# Interface mutations in a minibinder against an NmrA family protein

The target is an NmrA family NAD(P)-binding protein from Actinomycetes, possibly a single domain of it. Its site comprises a strand available for backbone pairing, the adjoining loops, and helices bearing hydrophobic and charged side chains.

Target sequence: MFTKYGVPTTFLRTTFYFDAFINGMPPARGEDGRLTISMPMADRLLSGIASEDIGRTAFAILKRGTEFIGETVSIAGDHLTGKEYAAGLSDVLGEEVVYQPPTWEDYRAFPFPLAIEFSNMFQFYAEDADRFTGDRDLAKVRALNPSLQSFATWLEAHKDELKSAQN

Starting 63-residue minibinder: QHSYDGPEIKFSRERPEVDFNPFYRDVLKGVAKFLRKEADDDDDVDDDLEEAVEALVKALESV

Folding the sequences together gives this model.
């Protein structure tokens, strides 16, 4: 059967990082003057997590000793549509943020170095959203990491950084 | 052929396995920082746990 794994290993699977809204992909002004986020997720749920909670969950797993050896632990802090991400950002930034997803083909054509890779990543998240979110049961993650942040909680904790990233 | 299951961190003495774009490298270094902070803030970290934390932090910080 299993031969051995030889090394006491846990596999921690994460997802989209809320931190992207501060670094890398902050809301940006569209041609109509509105702050815009453009993850190409159509209307599907995008699982997300704060990097703080990845670190907290990693520590919690290690502190449990052998409990998770050989296991895969899939985590998220929230599951939201692009419109819901935009609504949360609107609330903390005090102005309208809109969600305008391009198609995956249009995203791949954007003039930045990782456009193809990010489009393929978001296409996978969107096409498999039911499995991906179903694998990441928030109640189970919160049992392991009681400080797990929803997007709303993370937004409130980071709103000054988010406001600074607008510029 | 394996379906993509999101970015992955492998908790062992081996290096973490992650999806390959440069964006994840910076996230892994941030994760190492927050992991180290959780361990430093916890009053109940014995030598074995400290060793495991240090090994994972070093693996996450490697390029």
């Amino acid at each position: 059967m299993f031969t051995k794994y030889g090394v006491p290993t846990t596999f921690l699977r994460t997802t989209f990082y809320f931190d992207a809204f501060i670094n890398g992909m902050p809301p940006a002004r569209g041609e109509d003057g509105r702050l815009t986020i453009s993850m190409p997720m159509a209307d599907r749920l995008l699982s997300g997590i704060a990097s703080e909670d990845i670190g907290r969950t990693a520590f919690a797993i290690l502190k449990r000793g052998t409990e998770f050896i050989g296991e895969t632990v899939s985590i998220a802090g929230d599951h939201l549509t692009g419109k819901e991400y935009a609504a949360g950002l609107s609330d903390v930034l005090g102005e309208e943020v809109v969600y305008q997803p391009p198609t995956w083909e249009d995203y791949r054509a954007f003039p930045f170095p990782l456009a193809i890779e990010f489009s393929n990543m978001f296409q996978f998240y969107a096409e498999d959203a039911d499995r991906f979110t179903g694998d990441r049961d928030l109640a189970k993650v919160r049992a392991l990491n009681p400080s797990l942040q929803s997007f709303a909680t993370w937004l409130e904790a980071h709103k000054d950084e988010l406001k600074s990233a607008q510029n | 052929q394996h379906s993509y299951d999101g970015p992955e961190i492998k908790f062992s003495r081996e290096r973490p396995e992650v999806d390959f774009n440069p964006f994840y490298r910076d996230v892994l270094k941030g994760v190492a920082k927050f992991l180290r902070k959780e361990a430093d803030d916890d009053d109940d970290v014995d030598d074995d746990l400290e060793e495991a934390v240090e090994a994972l932090v070093k693996a996450l910080e490697s390029v």

All structures are predicted, and each effect on binding is a computational judgment of the modelled interface, not a measurement. Mutations always refer to the binder, and each trial is built on and compared with the baseline, the best design so far.

## The paired strand and its preceding loop

In trial 1, p.Phe11Asn with p.Asp44Leu gives a poorer predicted binder. Binder Phe11, on the first strand, rests against target Thr10, Leu12, Ala58, Ile61 and Leu62. Asparagine keeps the backbone pairing but loses target Leu12 and Ile61, suggesting that an amide suits this hydrophobic patch poorly. Binder loop position 44 is peripheral in either form.

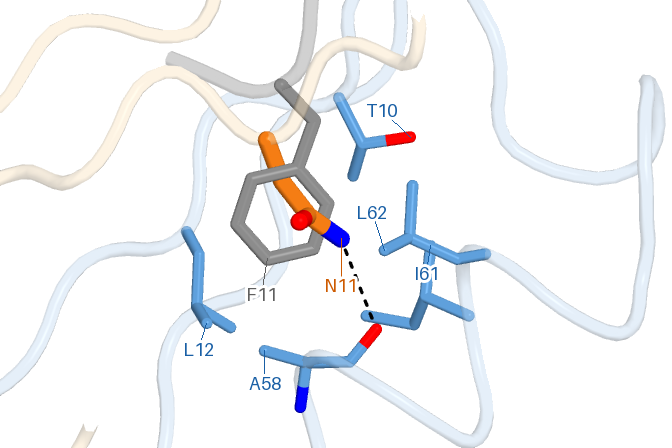
The p.Phe11Asn site, with the old side chain gray, the new one orange, and target Thr10, Leu12, Ala58, Ile61 and Leu62 blue. Each close-up shows one of several predicted models, with close polar atoms joined by dashes; the text counts only contacts that most of the models share.

Trial 2 introduces p.Pro7Ile and p.Val27Thr, and predicted binding is essentially unchanged. Binder loop residue 7 loses target Thr15 but keeps its backbone hydrogen bonds to target Thr14, and both new side chains still meet target Tyr17. These preserved contacts may explain the tolerance. Neither mutation is retained.

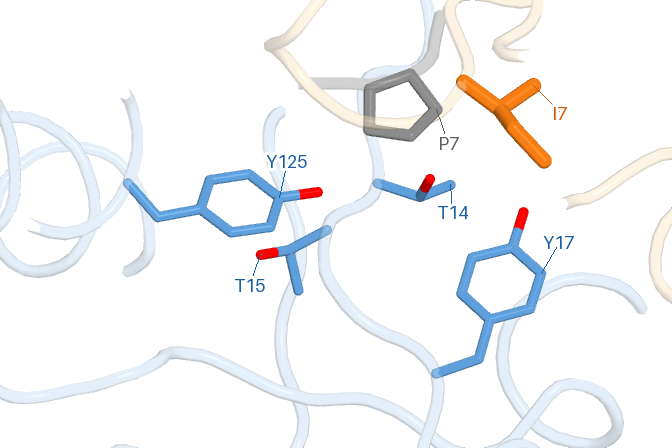
The p.Pro7Ile site with target Thr14, Thr15, Tyr17 and Tyr125.

## The helices and flanking positions

The trial 3 pair, p.Ala52Val and p.Val53Met, is computed to be strongly unfavorable. On the binder's second helix, Val52 now engages target Leu62 and Met53 stays on target Phe59. However, binder Ala39 and Leu49 lose that ring, so the added bulk may disturb the packing around it.

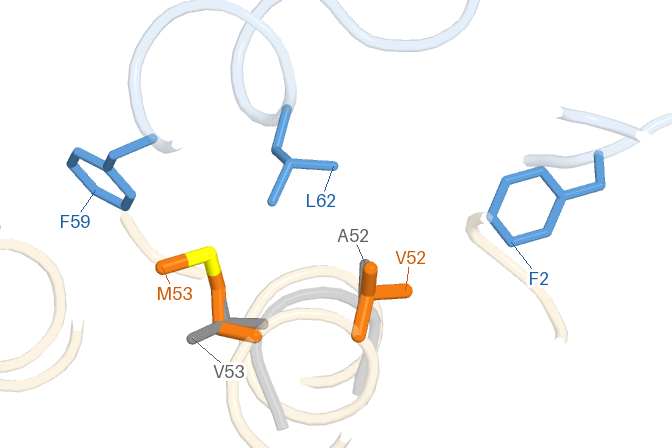
Mutations p.Val53Met and p.Ala52Val with target Phe2, Phe59 and Leu62.

With p.Pro7Asp, p.Val27Ser and p.Leu56Arg in trial 4, predicted binding is reduced. Binder Asp7 and Ser27 gain hydrogen bonds to target Tyr125 and Asn23, respectively, while binder position 56 remains marginal. Binder Asp5 loses its salt bridges to target Arg13 and Arg131, which may outweigh those gains.

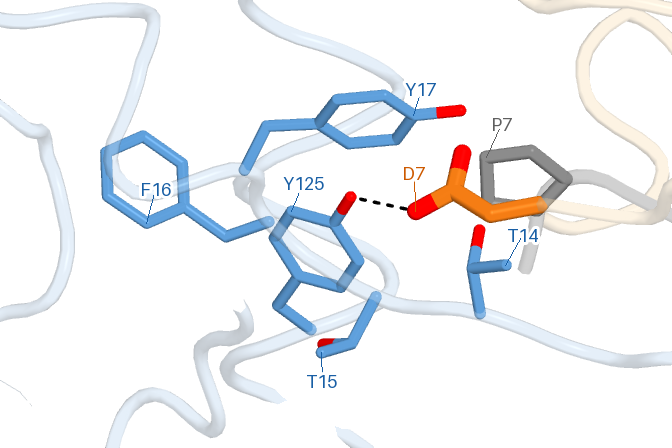
The p.Pro7Asp site with target Thr14, Thr15, Phe16, Tyr17 and Tyr125.

Trial 5 combines p.Glu38Leu, p.Val45Thr and p.Leu49Glu, yielding a much poorer predicted binder. Binder residue 38, on the first helix, loses its salt bridge to target Arg56. Binder Glu49 pairs with target Lys63 but gives up the leucine's packing against target Phe59 and Leu62, and binder Thr45 only grazes that phenylalanine. The new ion pair apparently cannot replace the hydrophobic cover.

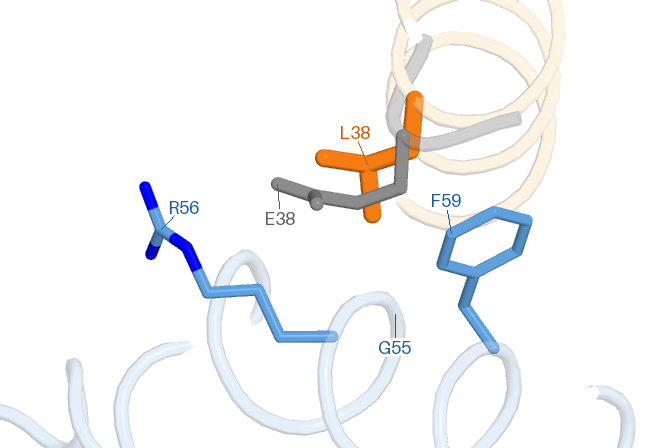
Mutation p.Glu38Leu with target Gly55, Arg56 and Phe59.

In trial 6, p.Asn21Thr, p.Glu38Val and p.Asp42Glu are together computed to be unfavorable. Binder Val38 keeps target Phe59 but loses both packing and charge pairing with target Arg56. This is the likeliest cost, since in the binder's loops Glu42 preserves the bridge to target Lys63 and residue 21 still makes no lasting contact.

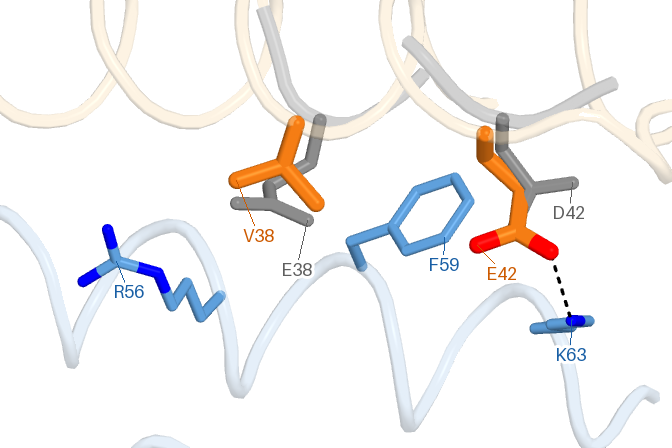
Mutations p.Glu38Val and p.Asp42Glu with target Arg56, Phe59 and Lys63.

## The strand and the start of the first helix

Trial 7 tests p.Lys10Glu with p.Ala52Tyr, and predicted binding is reduced. Binder strand residue 10 trades contact with target Thr9 for a salt bridge to target Lys4, while binder Tyr52, like the alanine, only brushes target Leu62. The contacts offer no clear explanation.

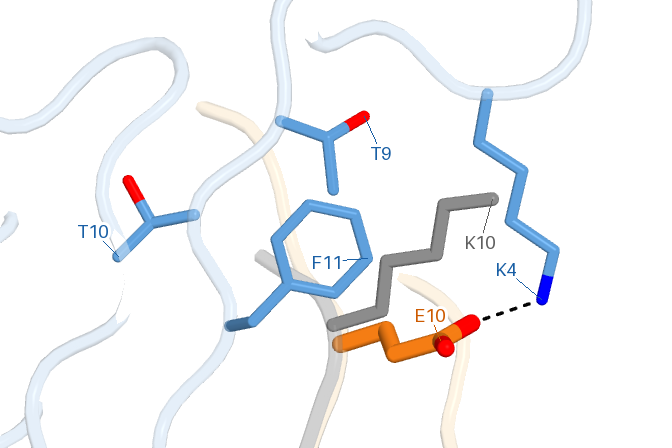
The p.Lys10Glu site with target Lys4, Thr9, Thr10 and Phe11.

Trial 8 combines p.Pro7Ala, p.Asn21Lys and p.Phe23Glu, yielding a better predicted binder. Binder Ala7 keeps the backbone pairing with target Thr14 without proline's packing, and binder Lys21 has no stable partner. Binder Glu23 retains target Phe118, reaches target Glu117 and adds a backbone hydrogen bond to target Tyr17, while binder Tyr24 bonds to target Tyr125. The start of the helix may sit more favorably, although no single mutation can be credited. All three enter the baseline.

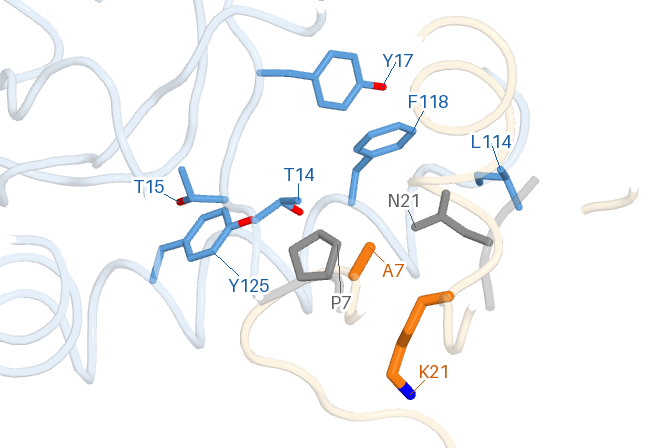
Mutations p.Pro7Ala and p.Asn21Lys with target Thr14, Tyr17, Leu114, Phe118 and Tyr125.

The trial 9 set, p.Ala7Thr, p.Lys10Leu and p.Ser12Lys, is computed to be unfavorable. Binder Thr7 gains a hydrogen bond to target Tyr17, and binder Leu10 and Lys12 settle against target Thr9. The bond between binder Tyr24 and target Tyr125 disappears, so gains along the strand may come at a cost elsewhere.

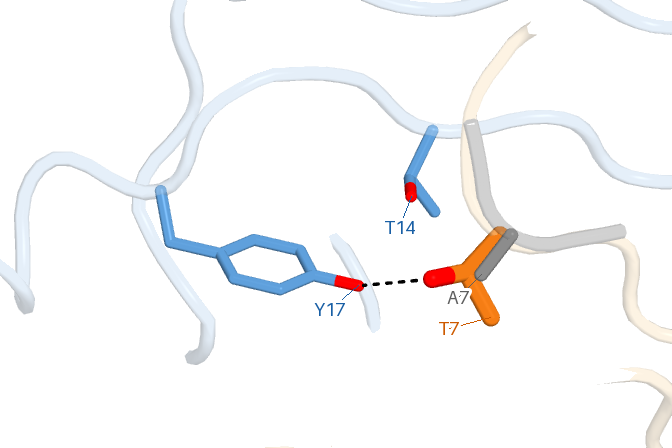
The p.Ala7Thr site with target Thr14 and Tyr17.

With p.Glu8Met and p.Ala39Gly in trial 10, predicted binding is greatly reduced. Binder Met8 still lies against target Phe11 and Arg13 but cannot form glutamate's salt bridge to that arginine. Binder Gly39 nearly loses target Phe59 and may also loosen the first helix. Either change could be responsible.

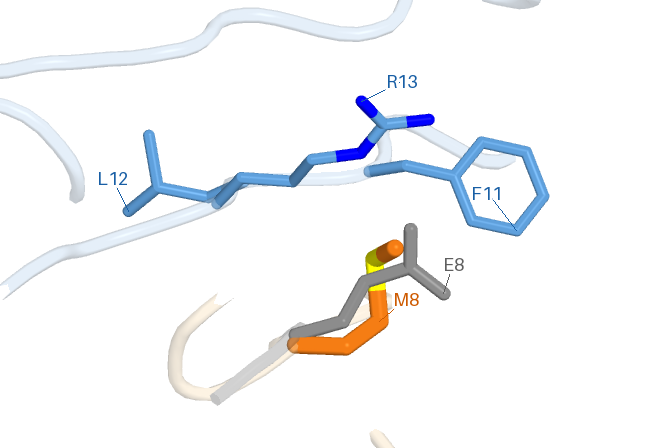
Mutation p.Glu8Met with target Phe11, Leu12 and Arg13.

In trial 11, p.Ile9Met with p.Val31Thr gives a poorer predicted binder. Binder residue 9 still pairs with target Leu12 and binder residue 31 still meets target Ile54, so the contacts do not explain the result. Methionine's lower strand preference or threonine's polarity may contribute.

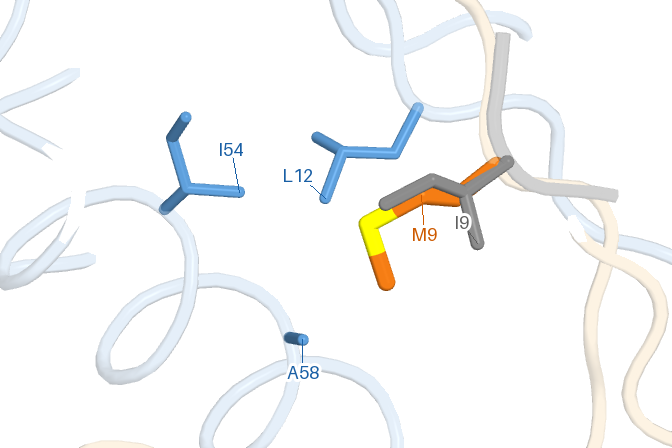
The p.Ile9Met site with target Leu12, Ile54 and Ala58.

Trial 12 tests p.Phe11Leu with p.Tyr24Asp, and predicted binding is improved. Binder Leu11 stays in the hydrophobic patch, exchanging target Leu62 for Ala58. Binder residue 24 leaves target Met121 and Tyr125 to hydrogen-bond with target Tyr17, while binder Tyr4 gains target Glu117, Asn120 and Met121. A better fit at either site is plausible, and both mutations join the baseline.

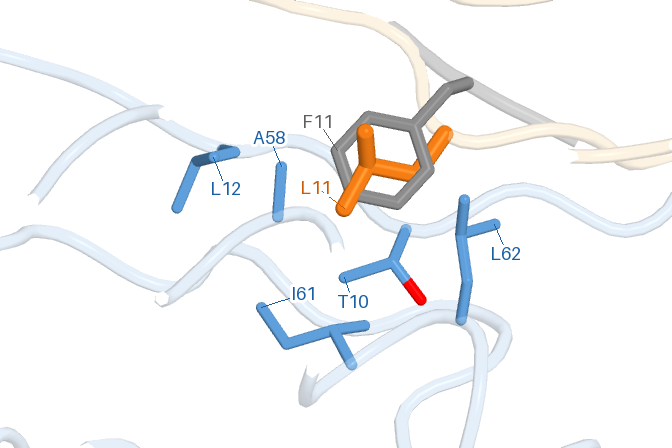
Mutation p.Phe11Leu with target Thr10, Leu12, Ala58, Ile61 and Leu62.

## The amino-terminal loop and the strand

The trial 13 set, p.Asp5Met, p.Leu11Thr and p.Glu17Trp, is computed to be unfavorable. Binder residue 5 swaps salt bridges with target Arg13 and Arg131 for packing against target Phe124 and Phe132. Binder Thr11 keeps the backbone pairing but none of leucine's packing, and binder residue 17, on the second strand, releases target Tyr5. Each loss could contribute.

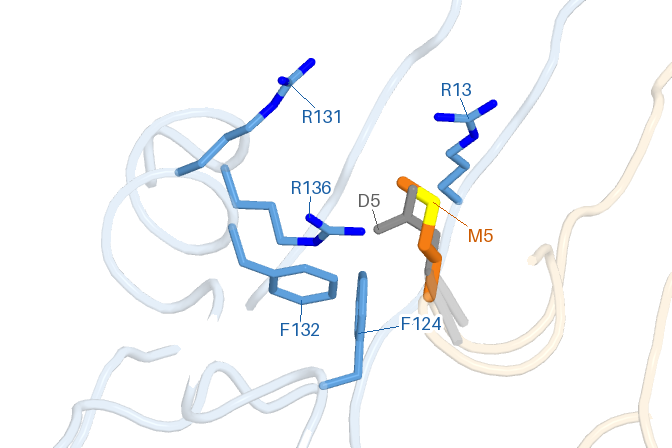
The p.Asp5Met site with target Arg13, Phe124, Arg131, Phe132 and Arg136.

In trial 14, p.Asp5Asn, p.Lys10Asp and p.Leu11Ile produce a much poorer predicted binder. The binder shifts on the target: its Asn5 loses the arginine contacts, its Asp10 takes over backbone pairing with target Thr10, and its Ile11 keeps only target Leu12. New salt bridges from binder Asp10 to target Lys4 and Arg13 may draw the strand out of register.

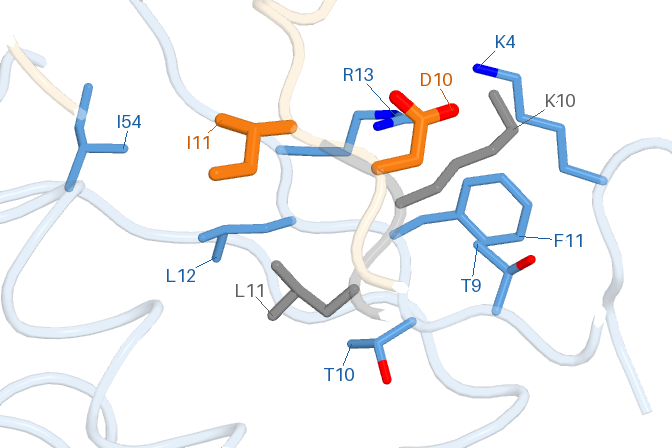
Mutations p.Lys10Asp and p.Leu11Ile with target Lys4, Thr10, Phe11, Leu12 and Arg13.

Trial 15, p.Tyr4Arg with p.Ala39Ser, leaves predicted binding about the same. Binder Arg4 gives up tyrosine's contacts with target Glu117, Asn120 and Met121 and only skims target Phe124, suggesting that this packing is dispensable. Binder Ser39 stays on target Phe59, as alanine does. The baseline is kept.

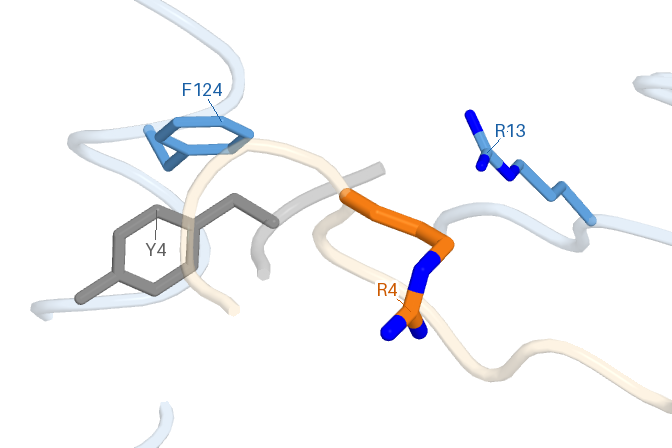
Mutation p.Tyr4Arg with target Arg13 and Phe124, the old binder overlaid on the new pose.

## The first helix and the loops around the strand

The trial 16 pair, p.Leu35Phe and p.Glu38Gln, is computed to be roughly neutral and is not retained. Binder Phe35 extends its packing from target Phe59 to Gly55, Ala58 and Leu62. Binder Gln38 still lies against target Arg56 but forms no salt bridge. Either that bridge matters little or the larger ring compensates.

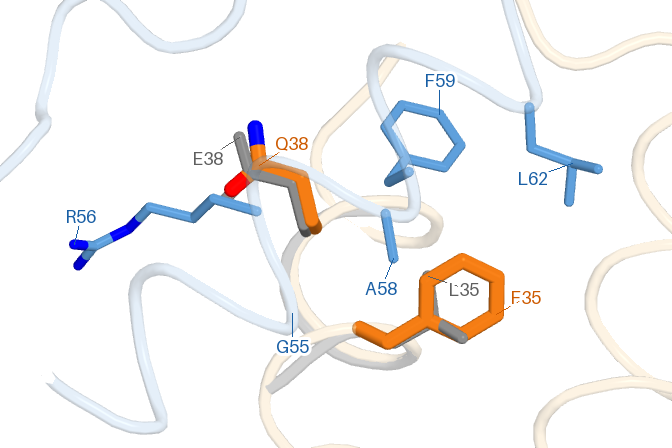
Mutations p.Leu35Phe and p.Glu38Gln with target Gly55, Arg56, Ala58, Phe59 and Leu62.

With p.Tyr4Phe, p.Leu11Trp and p.Arg13Asn in trial 17, predicted binding is reduced. Binder Phe4 lacks the hydroxyl that bonds to target Glu117, binder Trp11 exchanges target Ala58 for Leu62, and binder Asn13 loses arginine's hydrogen bond to the target Leu62 backbone. Since binder position 4 tolerates change in trial 15, tryptophan's bulk or the lost arginine seems the likelier cause.

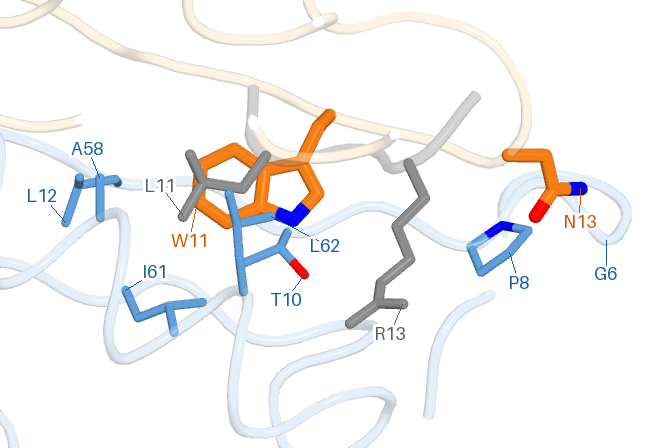
Mutations p.Leu11Trp and p.Arg13Asn with target Gly6, Pro8, Thr10, Leu12, Ala58, Ile61 and Leu62.

Trial 18 combines p.Lys10Leu, p.Arg15Leu and p.Asp24Ser, giving a poorer predicted binder. Binder Ser24 preserves the hydrogen bond to target Tyr17. Both leucines lose target Tyr5, which binder Lys10 contacts and binder Arg15 hydrogen-bonds in the baseline, so release of this target loop is a plausible cause.

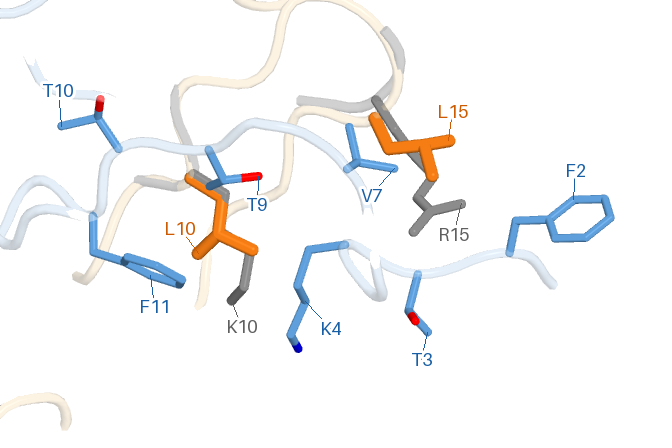
Mutations p.Lys10Leu and p.Arg15Leu with target Lys4, Val7, Thr9 and Phe11.

## The whole interface

The best design is the trial 12 baseline, a much better predicted binder than the start, with a confidently modelled interface. It carries p.Pro7Ala, p.Phe11Leu, p.Asn21Lys, p.Phe23Glu and p.Tyr24Asp.

Final sequence: QHSYDGAEIKLSRERPEVDFKPEDRDVLKGVAKFLRKEADDDDDVDDDLEEAVEALVKALESV

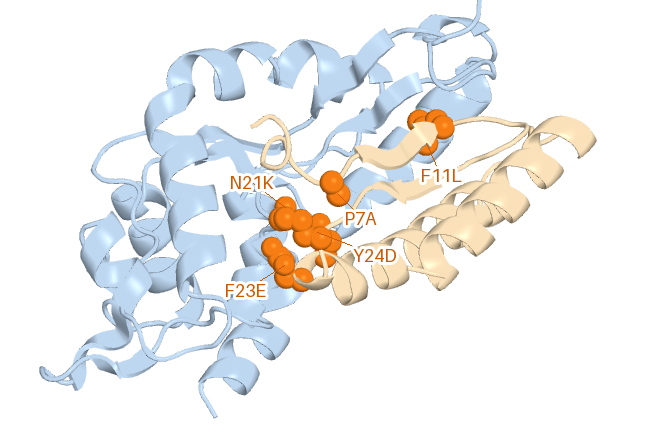
The final complex, with the target pale blue, the binder pale orange, and side chains that differ from the start as orange spheres.

Because every trial changes several residues, preferences at single positions are inferences. The predictions favor a binder whose residues 7, 9 and 11 pair through the backbone with target Thr14, Leu12 and Thr10, with isoleucine at binder position 9 and leucine at 11 covering the hydrophobic patch. They favor acidic binder residues 5 and 8 near target Arg13, and binder Lys10, Arg15 and Glu17 around target Tyr5. On the binder's first helix, they favor Glu23, a small hydrogen-bonding residue 24 facing target Tyr17, and a nonpolar residue 31. Target Phe59 is best enclosed by nonpolar binder residues 35, 39, 45, 49 and 53, with a long polar residue 38 reaching target Arg56.

Designs fare worse in the predictions when they include a polar, beta-branched or oversized residue at binder position 11, replace binder Lys10, or remove the acid at binder position 5 or 8. The same holds for glycine at binder position 39, a charge at 49, or added bulk at 52 and 53. The predictions favor keeping the strand register and hydrophobic packing over trading either for a new salt bridge.